Interviewer: The target is single-stranded DNA-binding protein from Bacillota.

Target sequence: MNKVILVGRLARDPEVRYTQSGKAVASFSIAVNRFGGGQGQEQTDFIPIVAWEKLAEVCGNNLTKGRRVLVEGRLQIRSYDGTDGQKRRVAEVIAQNIEFLDSRQAAAGSSGGSNNTMNDASSFGSDVFPEEEIPF

Starting binder: SEAEELLLFILETLAGKKTPEEFQEVFKKLGKNAKIFPLPGMVIIVINGVVIIIVFSPDDADDLSEEDKEKIKRKVKEVLEELQ

The two are predicted to dock like this:
Amino acid sequence: MNKVILVGRLARDPEVRYTQSGKAVASFSIAVNRFGGGQGQEQTDFIPIVAWEKLAEVCGNNLTKGRRVLVEGRLQIRSYDGTDGQKRRVAEVIAQNIEFLDSRQAAAGSSGGSNNTMNDASSFGSDVFPEEEIPF
Amino acid sequence: SEAEELLLFILETLAGKKTPEEFQEVFKKLGKNAKIFPLPGMVIIVINGVVIIIVFSPDDADDLSEEDKEKIKRKVKEVLEELQ
Repeated sequence: MNKVILVGRLARDPEVRYTQSGKAVASFSIAVNRFGGGQGQEQTDFIPIVAWEKLAEVCGNNLTKGRRVLVEGRLQIRSYDGTDGQKRRVAEVIAQNIEFLDSRQAAAGSSGGSNNTMNDASSFGSDVFPEEEIPF
Repeated sequence: SEAEELLLFILETLAGKKTPEEFQEVFKKLGKNAKIFPLPGMVIIVINGVVIIIVFSPDDADDLSEEDKEKIKRKVKEVLEELQ
């Protein structure tokens, strides 16, 4: 069992797709700057995030490139077939909860309930995405 | 408690007050079942067979509002309480 907590900005707008069964899936990456000791060299990691179902739709409707978020989720390693026929592995964070940070100050009073809604929505059903293939 | 000490340490690191090495000293107080792997921009914590990965950046700490810092503090506390 693992838990991941990360803070960072979206590198791009989320991509939202639907599985054959009609489940929404959102995919995006969070840019996190490494602390490089203050030598003027910035290094940025891109951490892939996957959100499912209701959380995916919330991400697609509310997140754009550059938005800062707080993500709670689980690190999942999954396999897929490479173009050369070899099995490949990708690590990604399956989001269980997402909080929006760095909101516009003019809109700060519009969602006082952001503390509560995403936890409740993401805790029902499987948070682990077991069997459906994610098209990357 | 252990959760409160960890939360304070993470928040002070996000504000740029602590280094990864100082993280390691705080986690020594958590006992033999806690292992800490400080990396640039993240901390990996293993407590009681559970892996916690906390990703943070000094640049983010400078830009975060107090409201956003409270959201992060609450989330870390919630996760740590689940491990009890």

Designer: All structures and outcomes here are computational predictions, not laboratory measurements.

Interviewer: What does F56Q+P58F do?

Designer: It is predicted to weaken binding. In the starting binder, Phe56 on strand 3 grazes target Val32, and Pro58 in helix 3 rests against target Phe35. The variant has no reliable placement, perhaps because it loses a hydrophobic side chain, proline's rigidity, or both.

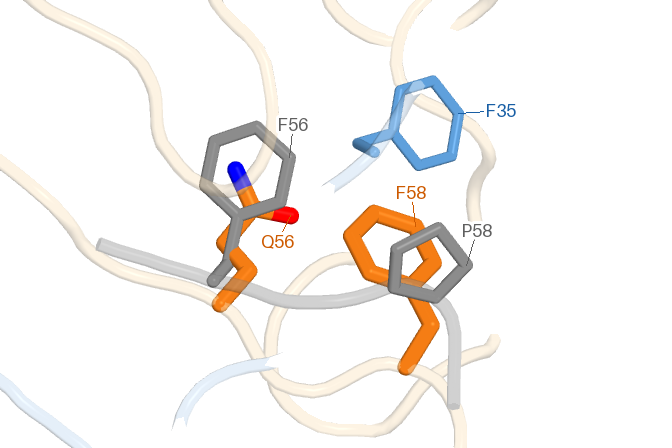
F56Q+P58F near target Phe35, with old side chains gray, new ones orange and target residues blue. Each close-up shows one of several predicted models, with close polar atoms joined by dashes; some don't hold up in repeat predictions, and the text doesn't count them.

Interviewer: And D59E+I72E?

Designer: Predicted binding weakens sharply, leaving no trustworthy pose. Binder Asp59 in helix 3 hydrogen-bonds to target Asn33, while Ile72 in helix 4 sits against target Val7, Leu70 and Leu101. Putting a charge on that hydrophobic patch is the likelier problem.

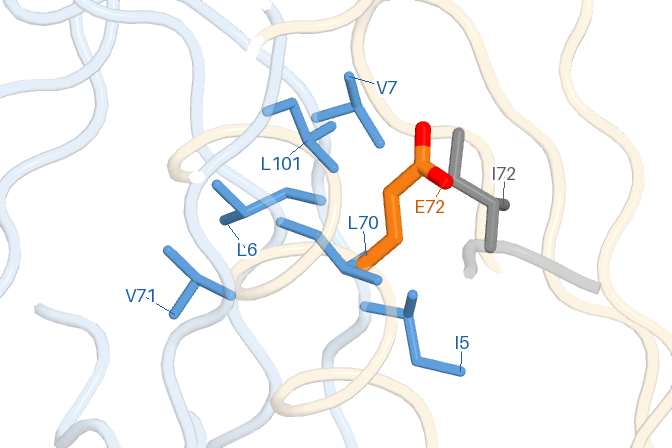
I72E, overlaid on the earlier pose, with target Val7, Leu70 and Leu101.

Interviewer: How does D68I+K71Y fare?

Designer: It is predicted to weaken binding greatly. On binder helix 4, Asp68 and Lys71 both touch target Leu101, and they hydrogen-bond to the backbone of target Asp102 and Phe100, respectively. The replacements may be unable to supply those bonds, though the new pose is too uncertain to tell.

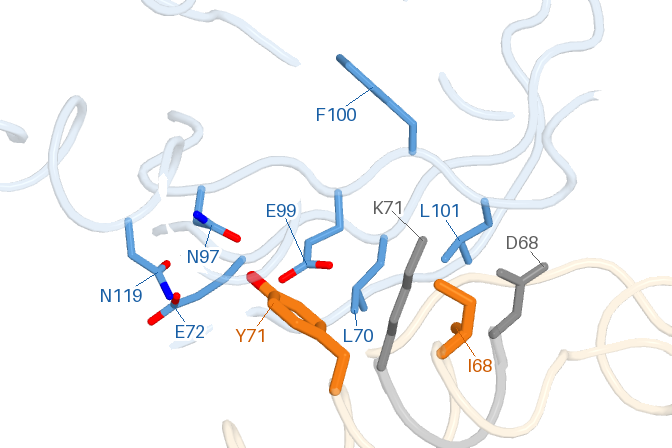
D68I+K71Y, overlaid on the earlier pose, near target Glu99, Phe100 and Leu101.

Interviewer: What about K71F+E82Y?

Designer: Again a large predicted weakening, without a dependable pose. Phenylalanine lacks the amine that binder Lys71 can offer the target backbone, and tyrosine cannot reproduce the salt bridge from binder Glu82, farther along helix 4, to target Lys3. Either loss could matter.

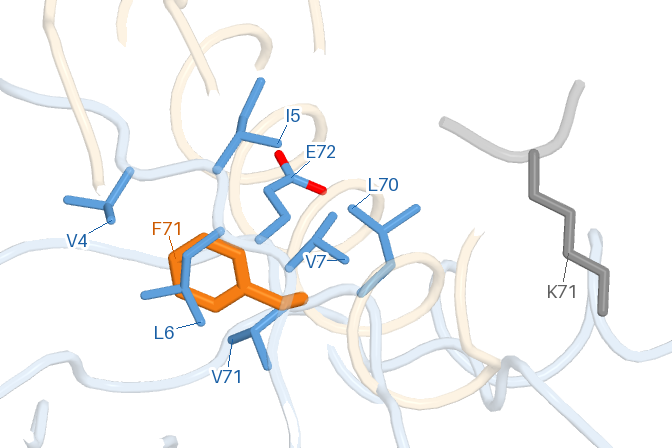
K71F, overlaid on the earlier pose, with target Ile5, Val7 and Leu70.

Interviewer: Where does G41K+D68F lead?

Designer: To much weaker predicted binding and no settled placement. Binder Gly41, in a loop, only brushes target Val32 and Asn33, and lysine may crowd that spot. Phenylalanine, like isoleucine earlier, has no polar group to replace binder Asp68's hydrogen bond to target Asp102.

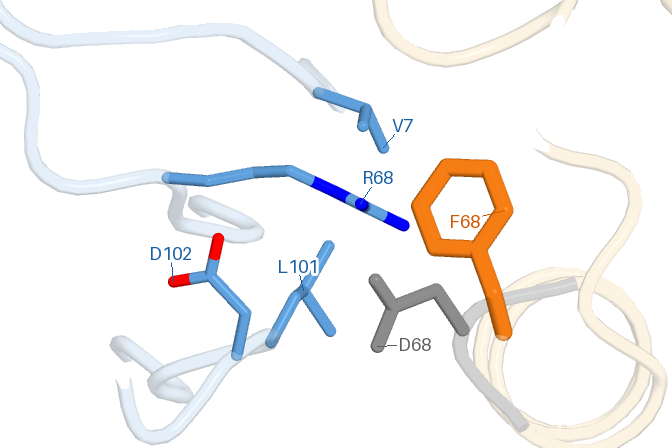
D68F with target Arg68, Leu101 and Asp102.

Interviewer: And I54E+K75L?

Designer: This pair is predicted to weaken binding severely, and its pose is unresolved. Binder Ile54 on strand 3 lightly touches target Ile5, an unpromising neighbor for a charge. Binder Lys75 on helix 4 lies against target Leu70, forms a salt bridge with Glu72 and hydrogen-bonds to Asn97. Leucine could offer only the packing.

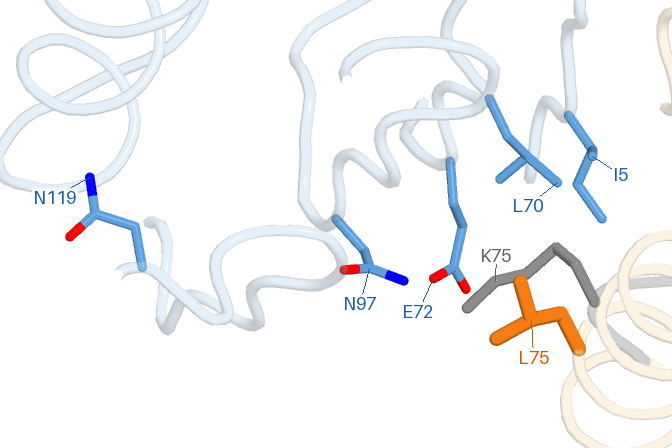
K75L with target Leu70, Glu72 and Asn97.

Interviewer: What happens with V50A+L64V?

Designer: Predicted binding falls steeply, with no credible pose. Binder Val50 on strand 3 just reaches target Met1, and Leu64, in a loop, leans on target Arg68. Such modest contacts hardly explain the drop; smaller side chains may loosen the binder's own packing.

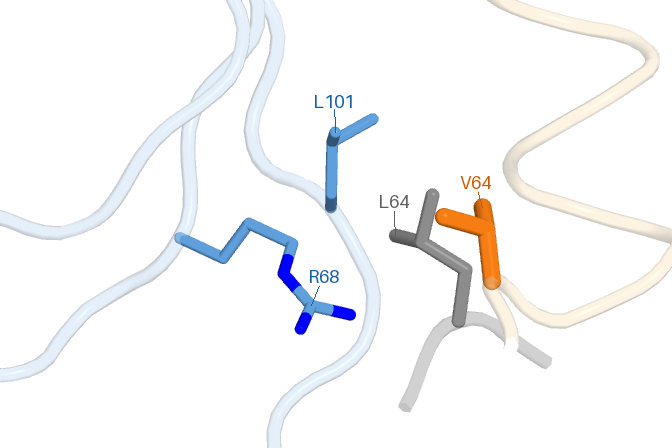
L64V with target Arg68 and Leu101.

Interviewer: How about I52S+V79M?

Designer: It is predicted to weaken binding substantially, leaving the placement uncertain. Binder Ile52 on strand 3 skims target Lys3, and Val79 on helix 4 nestles against target Lys3, Ile5 and Glu72. Serine removes hydrophobic bulk, while methionine may be too long for its space.

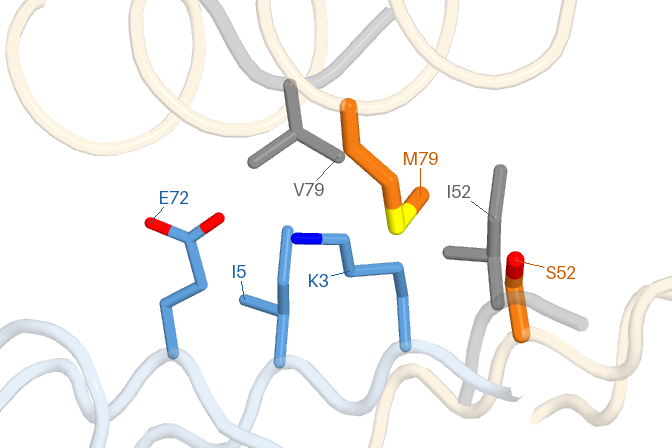
I52S+V79M with target Lys3, Ile5 and Glu72.

Interviewer: What comes of P58G+I72L?

Designer: A large predicted weakening, and no convincing pose. Glycine removes the ring that binder Pro58 sets against target Phe35 and makes the backbone more flexible. Leucine keeps binder position 72 hydrophobic but changes its shape. This variant cannot separate the effects.

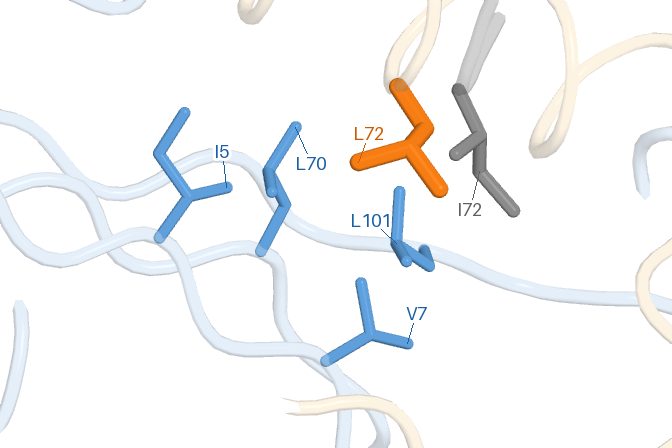
I72L with target Ile5, Val7, Leu70 and Leu101.

Interviewer: And F56M+I72L?

Designer: This is predicted to strengthen binding greatly, and becomes the running best. Binder Met56 packs against target Val7, whereas phenylalanine only grazed Val32; a flexible hydrophobic chain may fit better. Binder Leu72 actually makes less contact than isoleucine, just brushing target Ile5 and Leu70.

Elsewhere, binder Asp60 gains packing with target Val7, and Lys75 trades target Leu70 for Ile5 and Asn97. Binder Asp59 loses its bond to target Asn33, and Val79 leaves target Ile5. Neither substitution earns sole credit, but leucine is tolerated here, which casts suspicion on P58G in the previous variant.

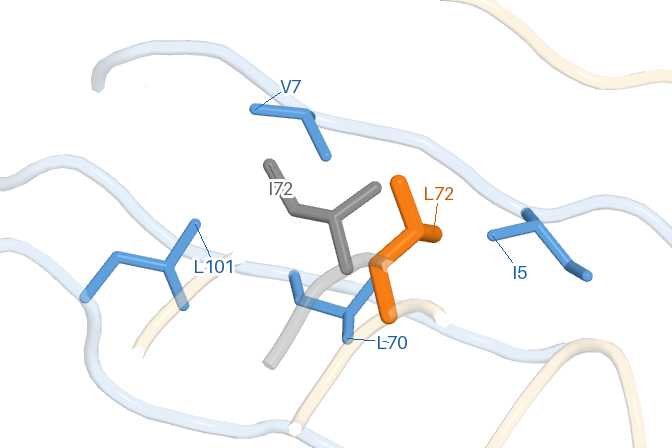
I72L beside target Ile5, Val7, Leu70 and Leu101.

Interviewer: Building on that, what does P40Y+E82W do?

Designer: It is predicted to weaken binding. Binder Pro40, in a loop, touches target Arg34 and Phe35; tyrosine keeps only Arg34. Binder Trp82 lies against target Met1 and Lys3 but gives up the salt bridge to Lys3. The aromatic packing apparently fails to repay those losses.

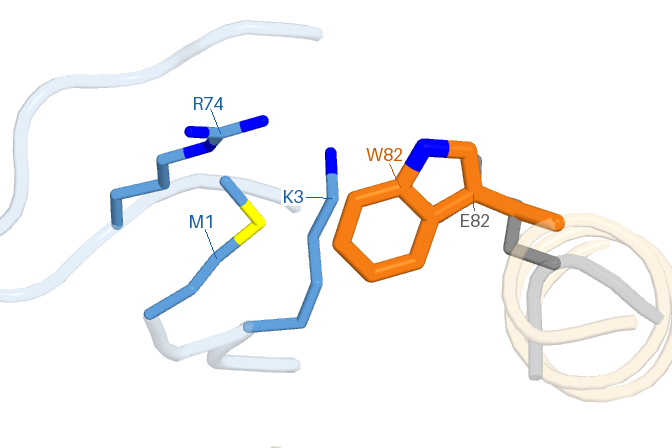
E82W with target Met1, Lys3 and Arg74.

Interviewer: What about E67D+D68E?

Designer: Predicted binding is essentially unchanged, so the running best stands. Shortening binder Glu67 on helix 4 loses its hydrogen bond to target Ser103. Binder Glu68 still touches target Leu101 and exchanges the bond to Asp102, a like-charged neighbor, for a salt bridge with target Arg68. Binder Lys75 gains a bridge to target Glu99 but leaves Ile5. The trades seem to cancel.

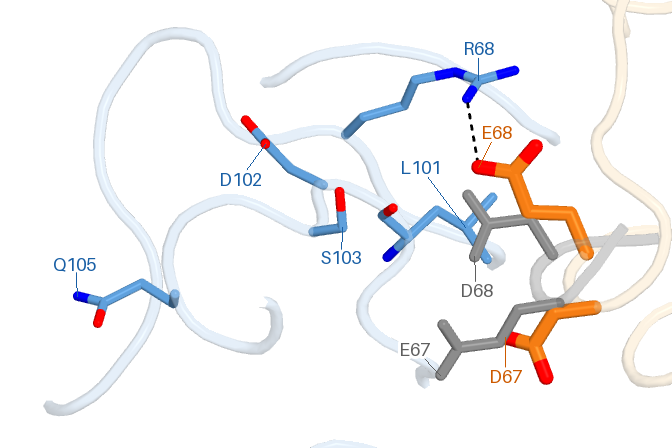
E67D+D68E with target Arg68, Leu101, Asp102 and Ser103.

Interviewer: And P58K+E67R?

Designer: The prediction is a marked weakening of binding. In the running best, binder Pro58 fits against target Arg34, Phe35 and Gly36; lysine retains only Phe35. Binder Arg67 loses the bond to target Ser103, and Lys75 stops packing against target Asn97. Since the previous variant loses the Ser103 bond without net harm, replacing proline looks the likelier cause.

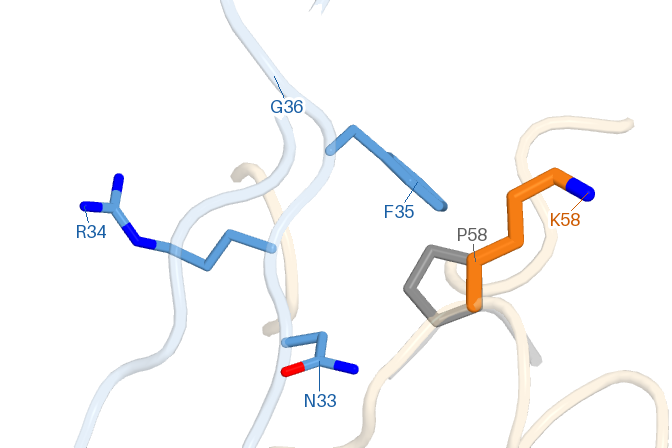
P58K with target Arg34, Phe35 and Gly36.

Interviewer: How does I53F+L64A turn out?

Designer: Binding is predicted to weaken. On binder strand 3, Phe53 keeps isoleucine's backbone hydrogen bonds to target Lys3 and Ile5 and its packing with Val4. Binder Ala64 loses leucine's faint contacts with target Val7, Arg68 and Leu101. Other packing shifts both ways, including binder Asp60 leaving target Val7, so the contacts give no clear cause.

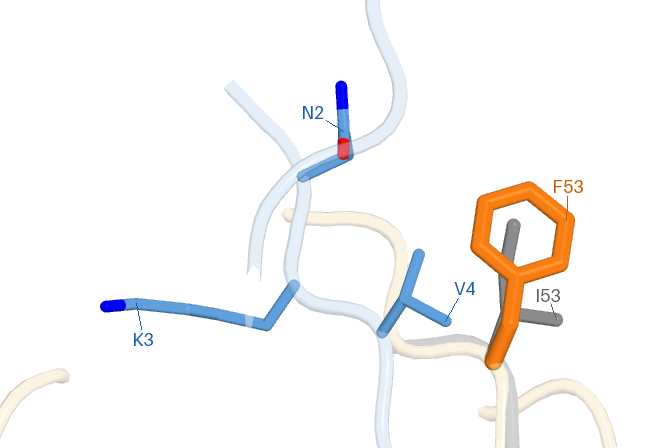
I53F with target Asn2, Lys3 and Val4.

Interviewer: What of P40T+L72K?

Designer: It is predicted to weaken binding drastically, with no reliable placement. Threonine replaces the binder proline beside target Arg34 and Phe35. Lysine puts a charge where binder Leu72 faces target Ile5 and Leu70. Together with the earlier glutamate, this suggests that position should stay hydrophobic.

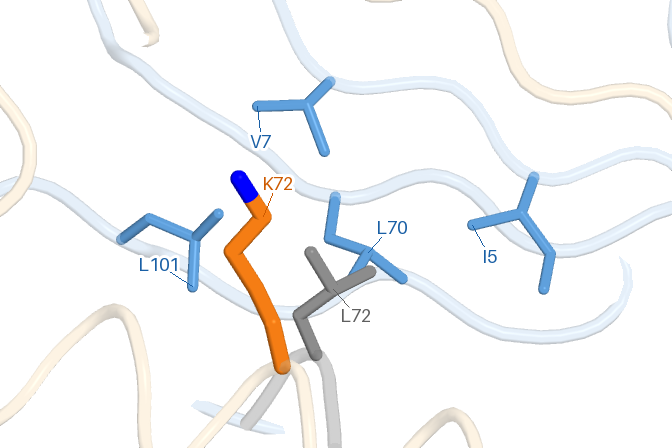
L72K with target Ile5, Val7, Leu70 and Leu101.

Interviewer: And P40D+I54P?

Designer: Predicted binding is far weaker, and the pose is indeterminate. Binder Pro40 again gives up its ring. Proline at binder position 54, near target Ile5, removes a backbone hydrogen-bond donor and could distort the strand that pairs with the target.

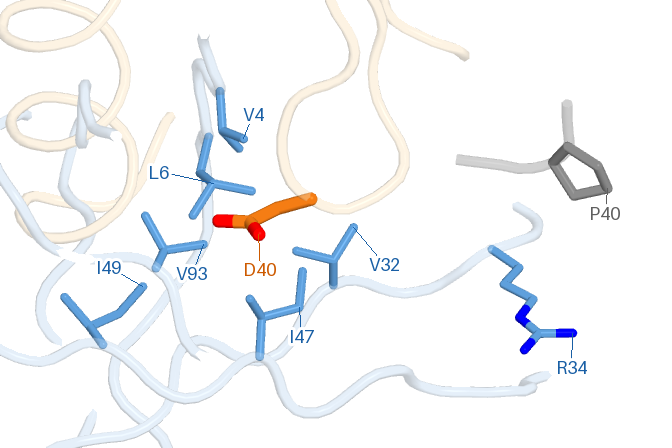
P40D, overlaid on the earlier pose, with target Val32, Arg34 and Ile47.

Interviewer: What does I52L+E78R give?

Designer: It is predicted to strengthen binding and becomes the running best. Binder Leu52 packs against target Lys3 and Ile5, where isoleucine only skimmed Lys3. On helix 4, binder Glu78 has no stable target contact, while arginine just reaches target Glu72, a favorable charge pairing.

Binder Ile54 also settles against target Ile5, and Lys75 gains target Leu70 and a salt bridge to Glu99, while losing packing with Asn97. Tighter strand packing and better charge matching may both contribute.

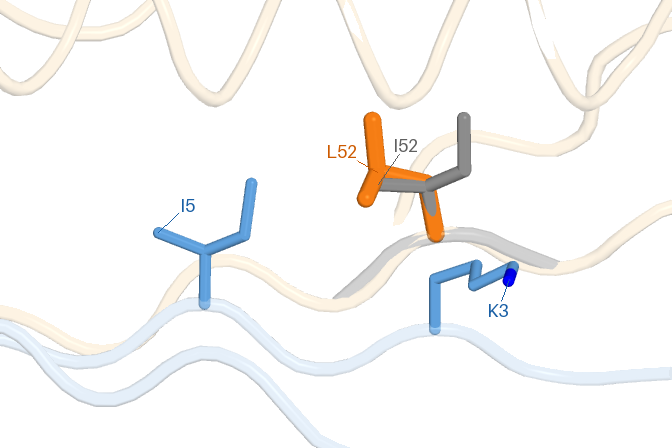
I52L with target Lys3 and Ile5.

Interviewer: From there, what about G41A+K69R?

Designer: Predicted binding stays about level, and neither substitution is kept. Binder Gly41 makes a backbone hydrogen bond with target Arg34, which alanine exchanges for packing against the same residue. Binder position 69, on helix 4, has no lasting target contact as lysine or arginine.

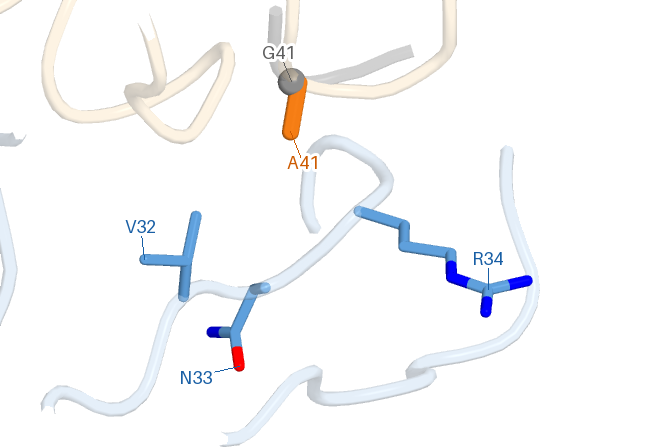
G41A with target Val32, Asn33 and Arg34.

Interviewer: And E12L+D60E?

Designer: That is predicted to weaken binding. Binder position 12, on helix 1, has no stable target contact either way. In helix 3, binder Glu60 keeps aspartate's salt bridge to target Arg68 but loses its packing with Val7, and binder Asp68 loses its bond to target Asp102. The longer acid may fit less well, though an indirect effect of E12L remains possible.

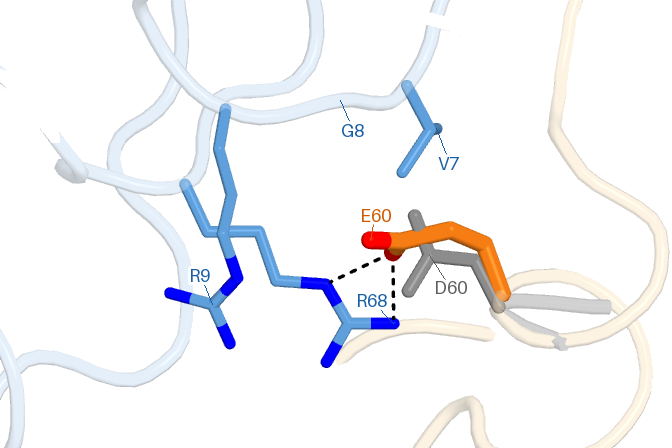
D60E with target Val7 and Arg68.

Interviewer: Which design comes out best overall?

Designer: The one carrying I52L+F56M+I72L+E78R. It has a confidently modelled interface and is predicted to bind much more strongly than the start.

Final binder: SEAEELLLFILETLAGKKTPEEFQEVFKKLGKNAKIFPLPGMVIIVINGVVLIIVMSPDDADDLSEEDKEKLKRKVKRVLEELQ

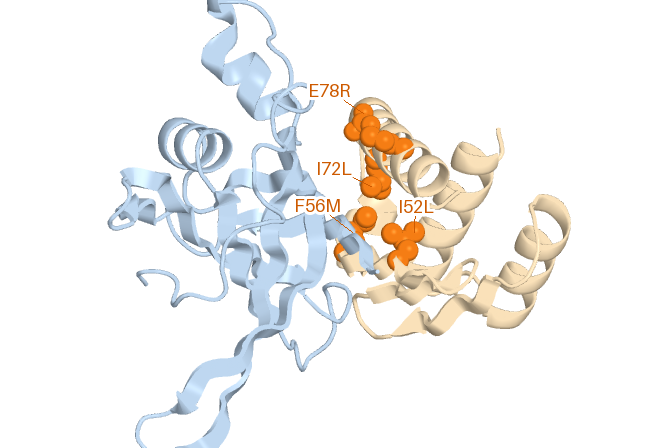
The whole final complex, with the target pale blue, the binder pale orange and side chains differing from the start as orange spheres.

Interviewer: What does this target want from a binder?

Designer: The predictions favor an intact strand, with binder Val51, Ile53 and Val55 pairing through their backbones with target Met1, Lys3, Ile5 and Val7. Hydrophobic side chains fill in alongside: binder Leu52 and Ile54 against target Ile5, Met56 against target Val7, and an aliphatic residue at binder position 72. Binder Pro40 and Pro58 suit the target loop around Arg34 and Phe35.

Around that core, they favor matched polar groups: binder Asp60 for target Arg68, Glu82 for target Lys3, Lys75 for target Glu72, Asn97 and Glu99, Lys71 for the backbone of target Phe100, and an acid at binder position 68.

They disfavor charges at binder positions 54 and 72, proline within the strand, replacing either loop-facing proline, and swapping the polar anchors for hydrophobic or aromatic residues. Because every variant pairs substitutions, these preferences for individual positions remain inferences.